# A nanobody against a YqcC family protein

The surface we are looking at belongs to a YqcC family protein from Alteromonas. Where the nanobody covers it, helices present aromatic and aliphatic side chains, bordered by loops that mix nonpolar and polar residues.

Here is the target: MDQAMQLLNTLEQQLRHAGLWSQHAPVQGVDSHVPFAADIMPFQQWLQFVLLPRLRELCEQDKPLPSMAVAPAAEMYLPDETAIIDTLTQLDRLAAGTEHD

And here is the starting nanobody: QVQLQESGGGLVQAGGSLKLSCTASGLIPSLNGMGWFRQIARKKREFVASINFYLGTTNYLDSVKGRFIISRDDAKNTLYLQMNSLKPEDTAVYYCAAKLLPVNPGRSENYDYWGQGTQVTVSS

Computed backbone of the complex, before any changes:
């Protein structure tokens, strides 16, 4: 069972349930007046159009997830979405390697 | 695909300053962050500085902290590295890099796009 893929599917379901899933990607590759991309794309759209496709691609290629920290930004930009934050926290822990207790 | 172009390198006396620039162009998905690395021949690229575009946090190599300042220009697609109090040990090729994911910014394998580098030489 691929834990990473299950978490990514859960994240998509949670984004859809919260009304944060967009039907169309925002336009990229814009003219000379657009600043670096962080100001172009809302965080939830970055999750949908950048994070999810990249991590799914790694999972489909049987590559390990890189160590990452997505949850801190989710706490900042989506503070009321506790389910999404919890899913991203689990994803961060899985990407960081082996858990023990 | 993102294309990164560094400029601003050169020869400077110890104690001097340089400001490196990195301009991004092309069709860009939203980047998570950017950083600067440096390389002396036959050694692994060394992390220098990074900025996270969503959190706004910066990170620095300990030996450059307080001397180097990473920043970006809101009006242009340009990342900067202000390098002050330069030492001969700072001599290297400096690379601009960009990442899509909020991965550990100190690891070069975590960056998706790279510039070709600009030489900085600090004479004693």
């Amino acid at each position: 069972m691929d834990q990473a893929m299950q978490l990514l599917n859960t994240l998509e379901q949670q984004l859809r349930h919260a009304g944060l899933w967009s039907q169309h990607a925002p336009v990229q590759g814009v003219d000379s007046h657009v600043p670096f991309a962080a100001d172009i794309m809302p965080f939830q759209q970055w999750l949908q159009f950048v994070l999810l496709p990249r991590l799914r691609e790694l999972c489909e290629q049987d590559k390990p997830l890189p160590s990452m920290a997505v949850a801190p930004a989710a706490e900042m930009y989506l503070p009321d979405e506790t389910a999404i934050i919890d899913t991203l926290t689990q994803l961060d822990r899985l990407a960081a390697g082996t858990e023990h207790d | 695909q993102v294309q990164l172009q560094e400029s601003g390198g050169g020869l400077v006396q110890a104690g001097g300053s340089l400001k490196l620039s990195c301009t991004a162009s092309g069709l860009i998905p939203s980047l998570n962050g950017m950083g600067w690395f440096r390389q002396i021949a036959r050694k692994k690229r060394e992390f220098v500085a990074s900025i996270n575009f969503y959190l706004g946090t910066t990170n620095y190599l300990d030996s450059v902290k307080g001397r180097f300042i990473i920043s970006r220009d809101d009006a242009k697609n340009t990342l900067y590295l202000q390098m002050n109090s330069l030492k001969p040990e700072d001599t290297a090729v400096y690379y601009c890099a960009a990442k899509l994911l909020p991965v550990n910014p100190g690891r070069s394998e975590n960056y998706d796009y790279w510039g070709q580098g600009t030489q900085v030489t600090v004479s004693s």

Numbering is sequential along each chain and follows no antibody scheme. Every structure and change in binding I describe is computed, and none is measured. Each candidate adds mutations to the best binder so far, the working design.

## The three binding loops

We begin in CDR1 with L27T/S30K. L27 rests against target G29, and S30 against target M41. Introducing the pair lowers predicted affinity, and no reliable pose emerges. Lysine may sit poorly beside methionine, but we cannot separate the mutations. We keep the starting design.

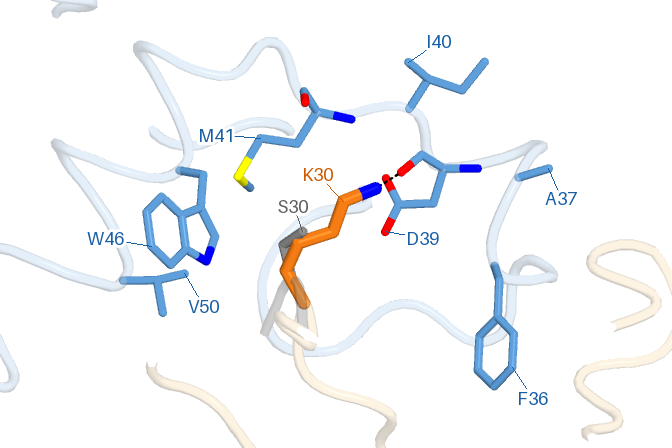
S30K is shown near target M41, W46 and V50, with the old side chain gray, the new one orange and target residues blue. Here and below, any dashes link polar atoms that lie close in one sampled model; the text counts only contacts that most of the models share.

In CDR3, L101W/V103L enlarges a leucine lying against target L51 and R54 and a valine against target P66. Predicted binding goes down sharply, with no dependable pose. Perhaps this patch lacks room for the added bulk.

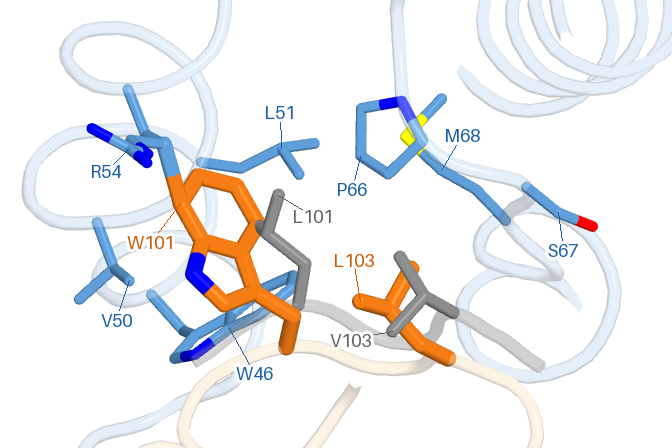
L101W/V103L appears with target L51, R54 and P66.

Next comes L27N/Y54I/L100I. Y54 touches target A38, F43, W46 and Y77, hydrogen-bonds to the target's M41 backbone, and bonds through its own backbone to target Y77. L27 meets target G29, and the L100 backbone hydrogen-bonds to target W46. These mutations greatly decrease modelled affinity. The pose is uncertain, though losing the tyrosine's network is a plausible cause.

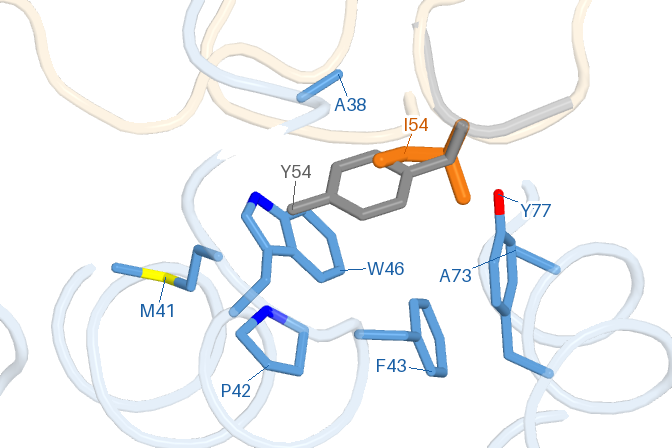
Y54I is laid onto the earlier pose beside target F43, W46 and Y77.

With I28T/F53W, we change an isoleucine grazing target Q28 and G29 and a phenylalanine resting on target F36 and A38. Predicted engagement wanes, and the binder cannot be placed reliably. Tryptophan may be too large here.

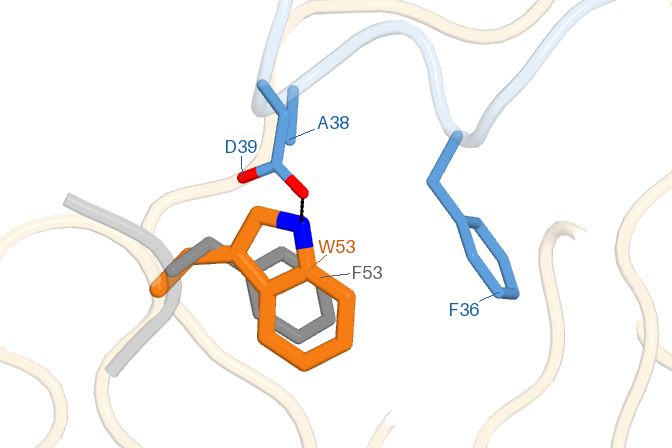
F53W appears with target F36, A38 and D39.

## CDR1 and the target's loops

Now consider P29F/S30A. P29 only brushes target Q28 and A37, while S30 contacts target M41. With this pair included, the binder is expected to outbind the working design, and we carry both forward.

F29 lies against target P26, Q28, D39, I40 and M41, with a backbone-to-backbone hydrogen bond to that methionine. A30 skims target M41, W46 and V50. Binder F53 and Y54 gain target I40, while Y54 leaves target A38 and binder N77 leaves target F36. The ring probably covers surface that proline could not reach, although alanine may contribute.

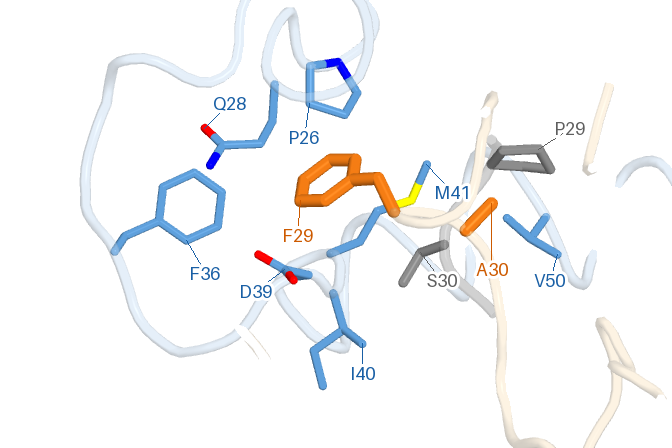
P29F/S30A is shown near target P26, I40 and M41, with the old binder laid onto the new pose.

F29I/L31V/P102G changes that ring, a leucine grazing target I40, and a CDR3 proline. P102 sits against target W46, A69 and V70, sharing a backbone hydrogen bond with that alanine. Introducing the set lowers predicted affinity steeply and leaves no trustworthy pose. Smaller side chains may give up packing, and glycine may loosen CDR3.

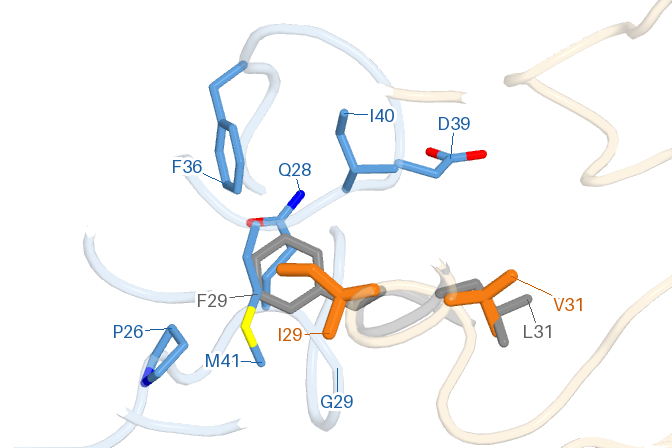
F29I/L31V is laid onto the earlier pose near target P26, I40 and M41.

## Around the target's aromatic patch

P102M/N110Y replaces the same proline beside target W46, plus an asparagine with no lasting contact. What happens to predicted binding? It goes far down. The new contacts are uncertain, but flexible methionine may fail to hold the loop's shape.

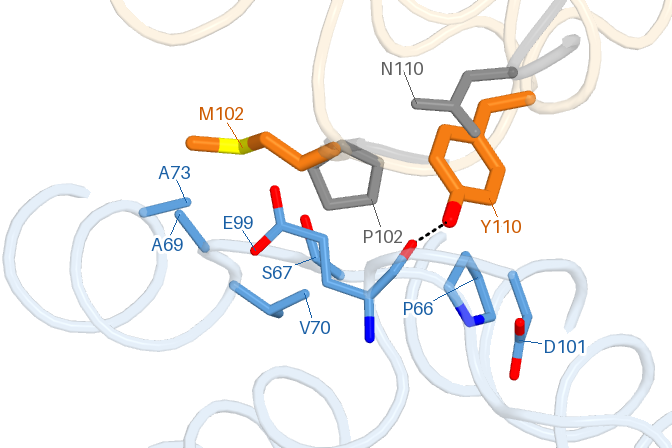
P102M/N110Y appears with target A69, V70 and D101.

Y54I/R107S alters the tyrosine among the target's aromatics and an arginine forming a salt bridge with target D101. The pair greatly decreases computed affinity, and no pose is convincing. Losing either the ring or the charge could be responsible.

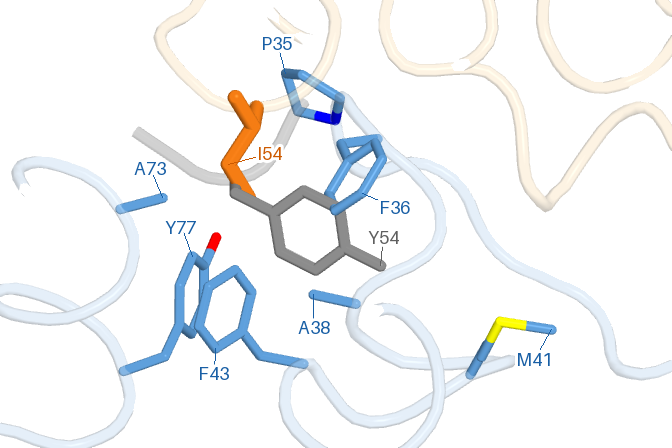
Y54I appears with target M41, F43 and Y77.

In F29L/N32G/V103L, the outgoing residues touch target I40 and its neighbours, target W46 and target P66, respectively. Modelled engagement wanes markedly, without a settled pose. Leucine is nonpolar too, but may not replace a broad, flat ring.

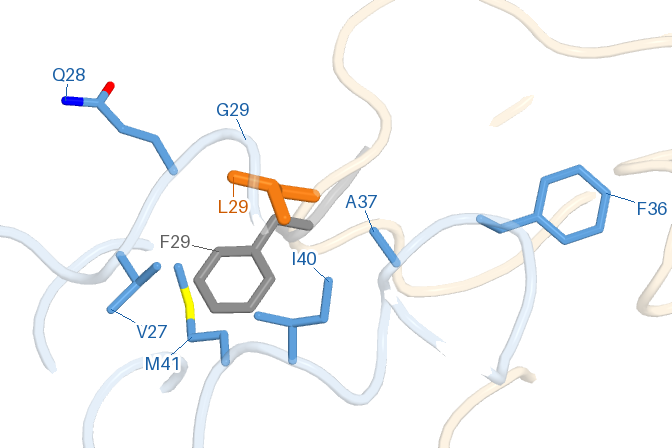
F29L appears with target Q28, I40 and M41.

Take Y54A/L100I. Y54 lies on the aromatic patch, and L100 contacts target W46 and V50. With these included, the binder is expected to fall far short of the working design. Its placement is unresolved, but alanine would presumably leave a gap.

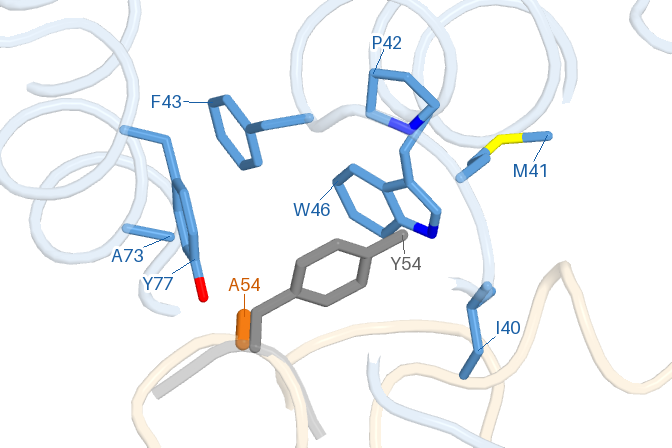
Y54A appears with target F43, W46 and Y77.

Y54M/L101E changes that same tyrosine and the leucine against target L51 and R54. Introducing both lowers predicted affinity heavily, with no credible pose. Glutamate could in principle pair with the arginine, but it may be poorly suited to the nonpolar surface alongside.

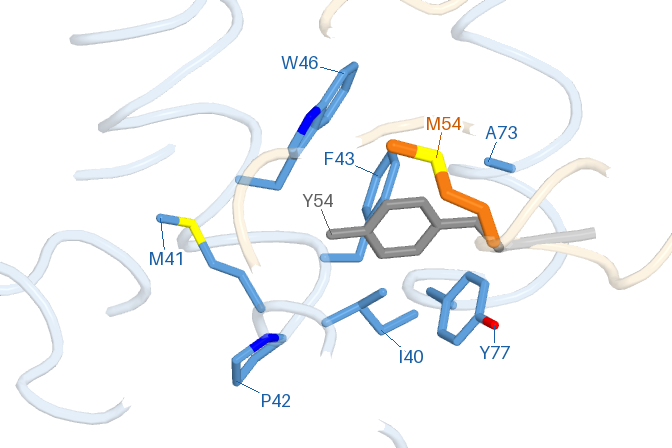
Y54M is laid onto the earlier pose near target F43, W46 and Y77.

## The CDR1 and CDR2 contacts

F29S/L55G/V103E involves the ring against target I40 and M41, a leucine on target P72 and A73, and the valine on target P66. Computed binding drops a long way, and the pose is undetermined. Stripping nonpolar contact from every loop is a likely reason.

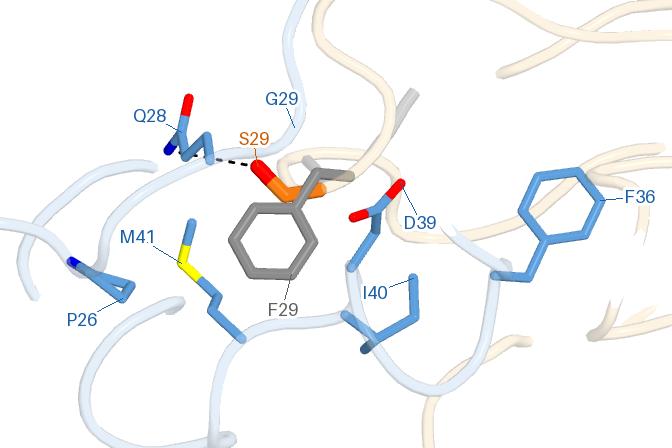
F29S appears with target P26, I40 and M41.

F29H/L55Y puts different rings at those same CDR1 and CDR2 contacts. This greatly decreases predicted affinity and yields no reliable arrangement. Histidine may be too polar, or tyrosine too bulky.

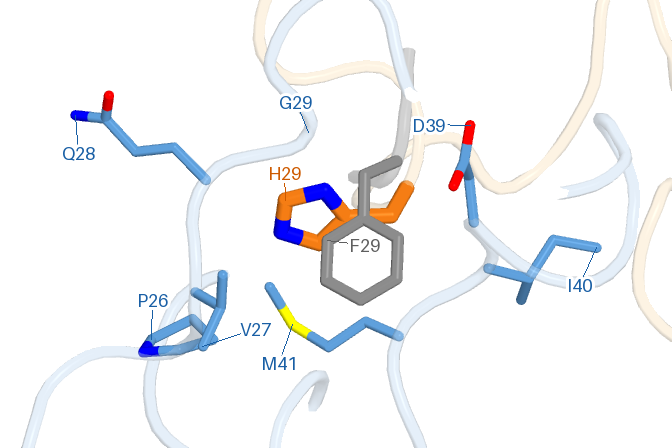
F29H appears with target P26, Q28 and I40.

Now L31Y/Y54F enlarges the leucine grazing target I40 and removes the hydroxyl that bonds to the target's M41 backbone. Predicted engagement wanes sharply. Here we do have contacts to inspect. F54 retains target F43, W46 and Y77 but loses that hydrogen bond and target I40, and Y31 finds no steady partner. Binder F29 also loses target P26, I40 and its backbone bond to target M41. The hydroxyl may help organize this region, although L31Y could also disturb it.

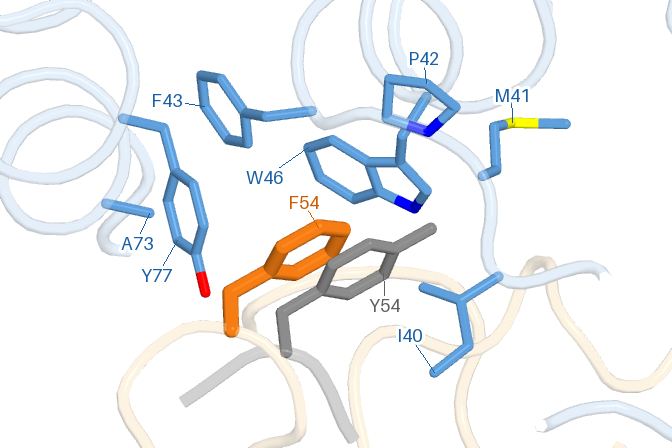
Y54F appears with target M41, F43, W46 and Y77.

## Target W46 and its surroundings

A30S/N32E restores serine where alanine skims target M41, W46 and V50, and puts a charge where asparagine meets target W46. With both included, the binder is expected to outbind the working design, so we keep them. S30 and E32 touch the same partners as before, and binder K76 gains target D39. These contacts do not clearly explain the gain.

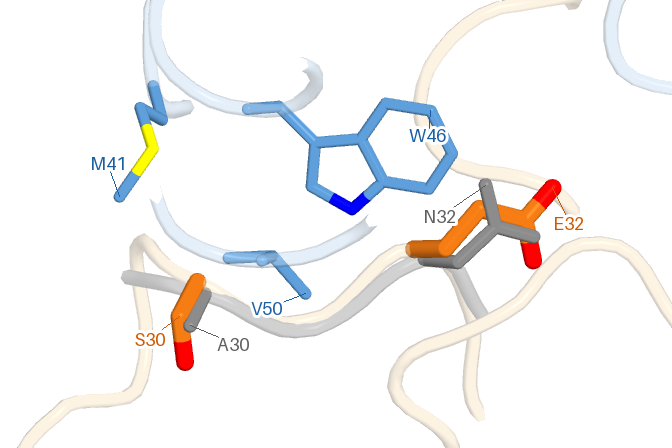
A30S/N32E appears with target M41, W46 and V50.

G26N/P102Y changes a glycine without a stable contact and the proline against target W46, A69 and V70. Introducing them lowers modelled affinity drastically, leaving the pose in doubt. Tyrosine may crowd a site that suits a compact ring.

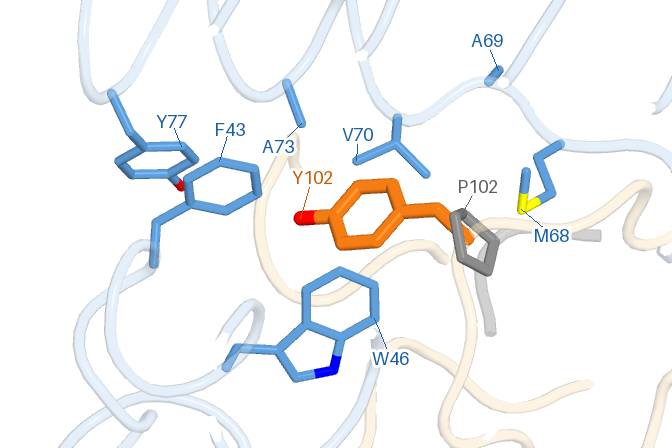
P102Y appears with target W46, A69 and V70.

Y54M/P102V replaces a tyrosine and a proline that both lean on target W46. Predicted binding goes far down, with no secure placement. Nonpolar character alone seems unable to stand in for their shapes and the tyrosine's hydroxyl.

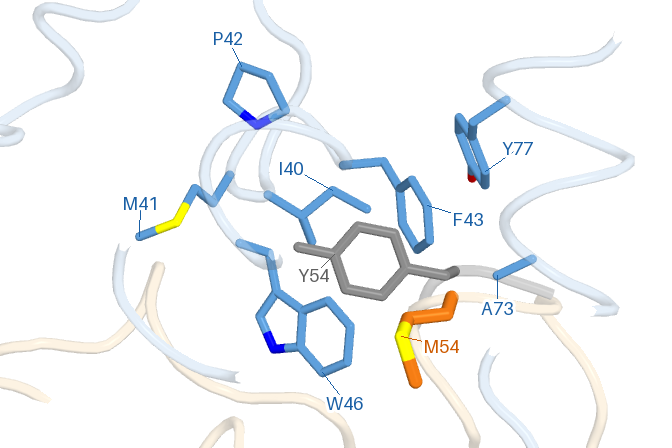
Y54M is laid onto the earlier pose beside target M41, W46 and Y77.

In N52D/F53L/S108E, F53 rests on target I40, while N52 and S108 have no consistent partner. These mutations increase predicted affinity, and we keep them all. L53 still meets target I40, neither new acid makes steady contact, and binder K76 loses target D39. The contacts leave this improvement unexplained.

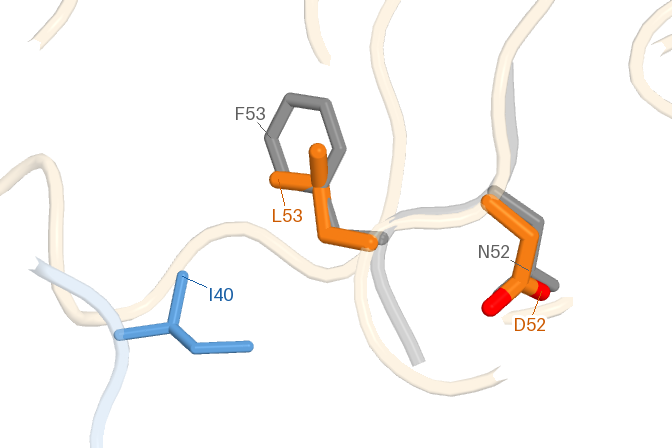
F53L and N52D appear with target I40.

## The whole interface

The best design overall carries P29F/N32E/N52D/F53L/S108E. It is predicted to bind far better than the start, and its interface is modelled with confidence.

Here is its sequence: QVQLQESGGGLVQAGGSLKLSCTASGLIFSLEGMGWFRQIARKKREFVASIDLYLGTTNYLDSVKGRFIISRDDAKNTLYLQMNSLKPEDTAVYYCAAKLLPVNPGREENYDYWGQGTQVTVSS

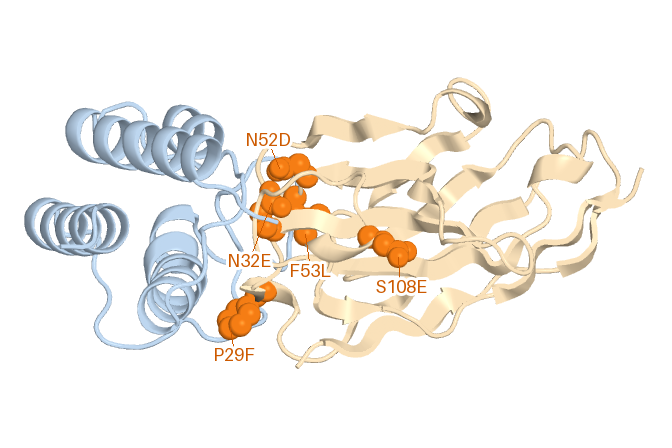
The final complex shows the target in pale blue and the binder in pale orange, with side chains that differ from the start as orange spheres.

So what does this target want? The predictions favor phenylalanine at binder position 29, spread across target P26, V27, Q28, I40 and M41. They favor tyrosine at 54, with its ring against target F43, W46 and Y77 and its hydroxyl reaching the target's M41 backbone. At 102 they favor proline, compact and rigid against target W46, A69 and V70.

Around these, the favored binder has leucines at 53, 55, 100 and 101 and valine at 103. Its CDR1 backbone hydrogen-bonds to target Q28, and its D112 forms a salt bridge with target R54. Acids are accommodated at binder positions 32, 52 and 108.

Because mutations always come in groups, each single-position preference is an inference. Still, the predictions argue against replacing binder F29, Y54 or P102, even with similar residues, and against adding bulk or negative charge at 101 and 103. They favor closely fitting nonpolar side chains, supported by hydrogen bonds to the target's backbone.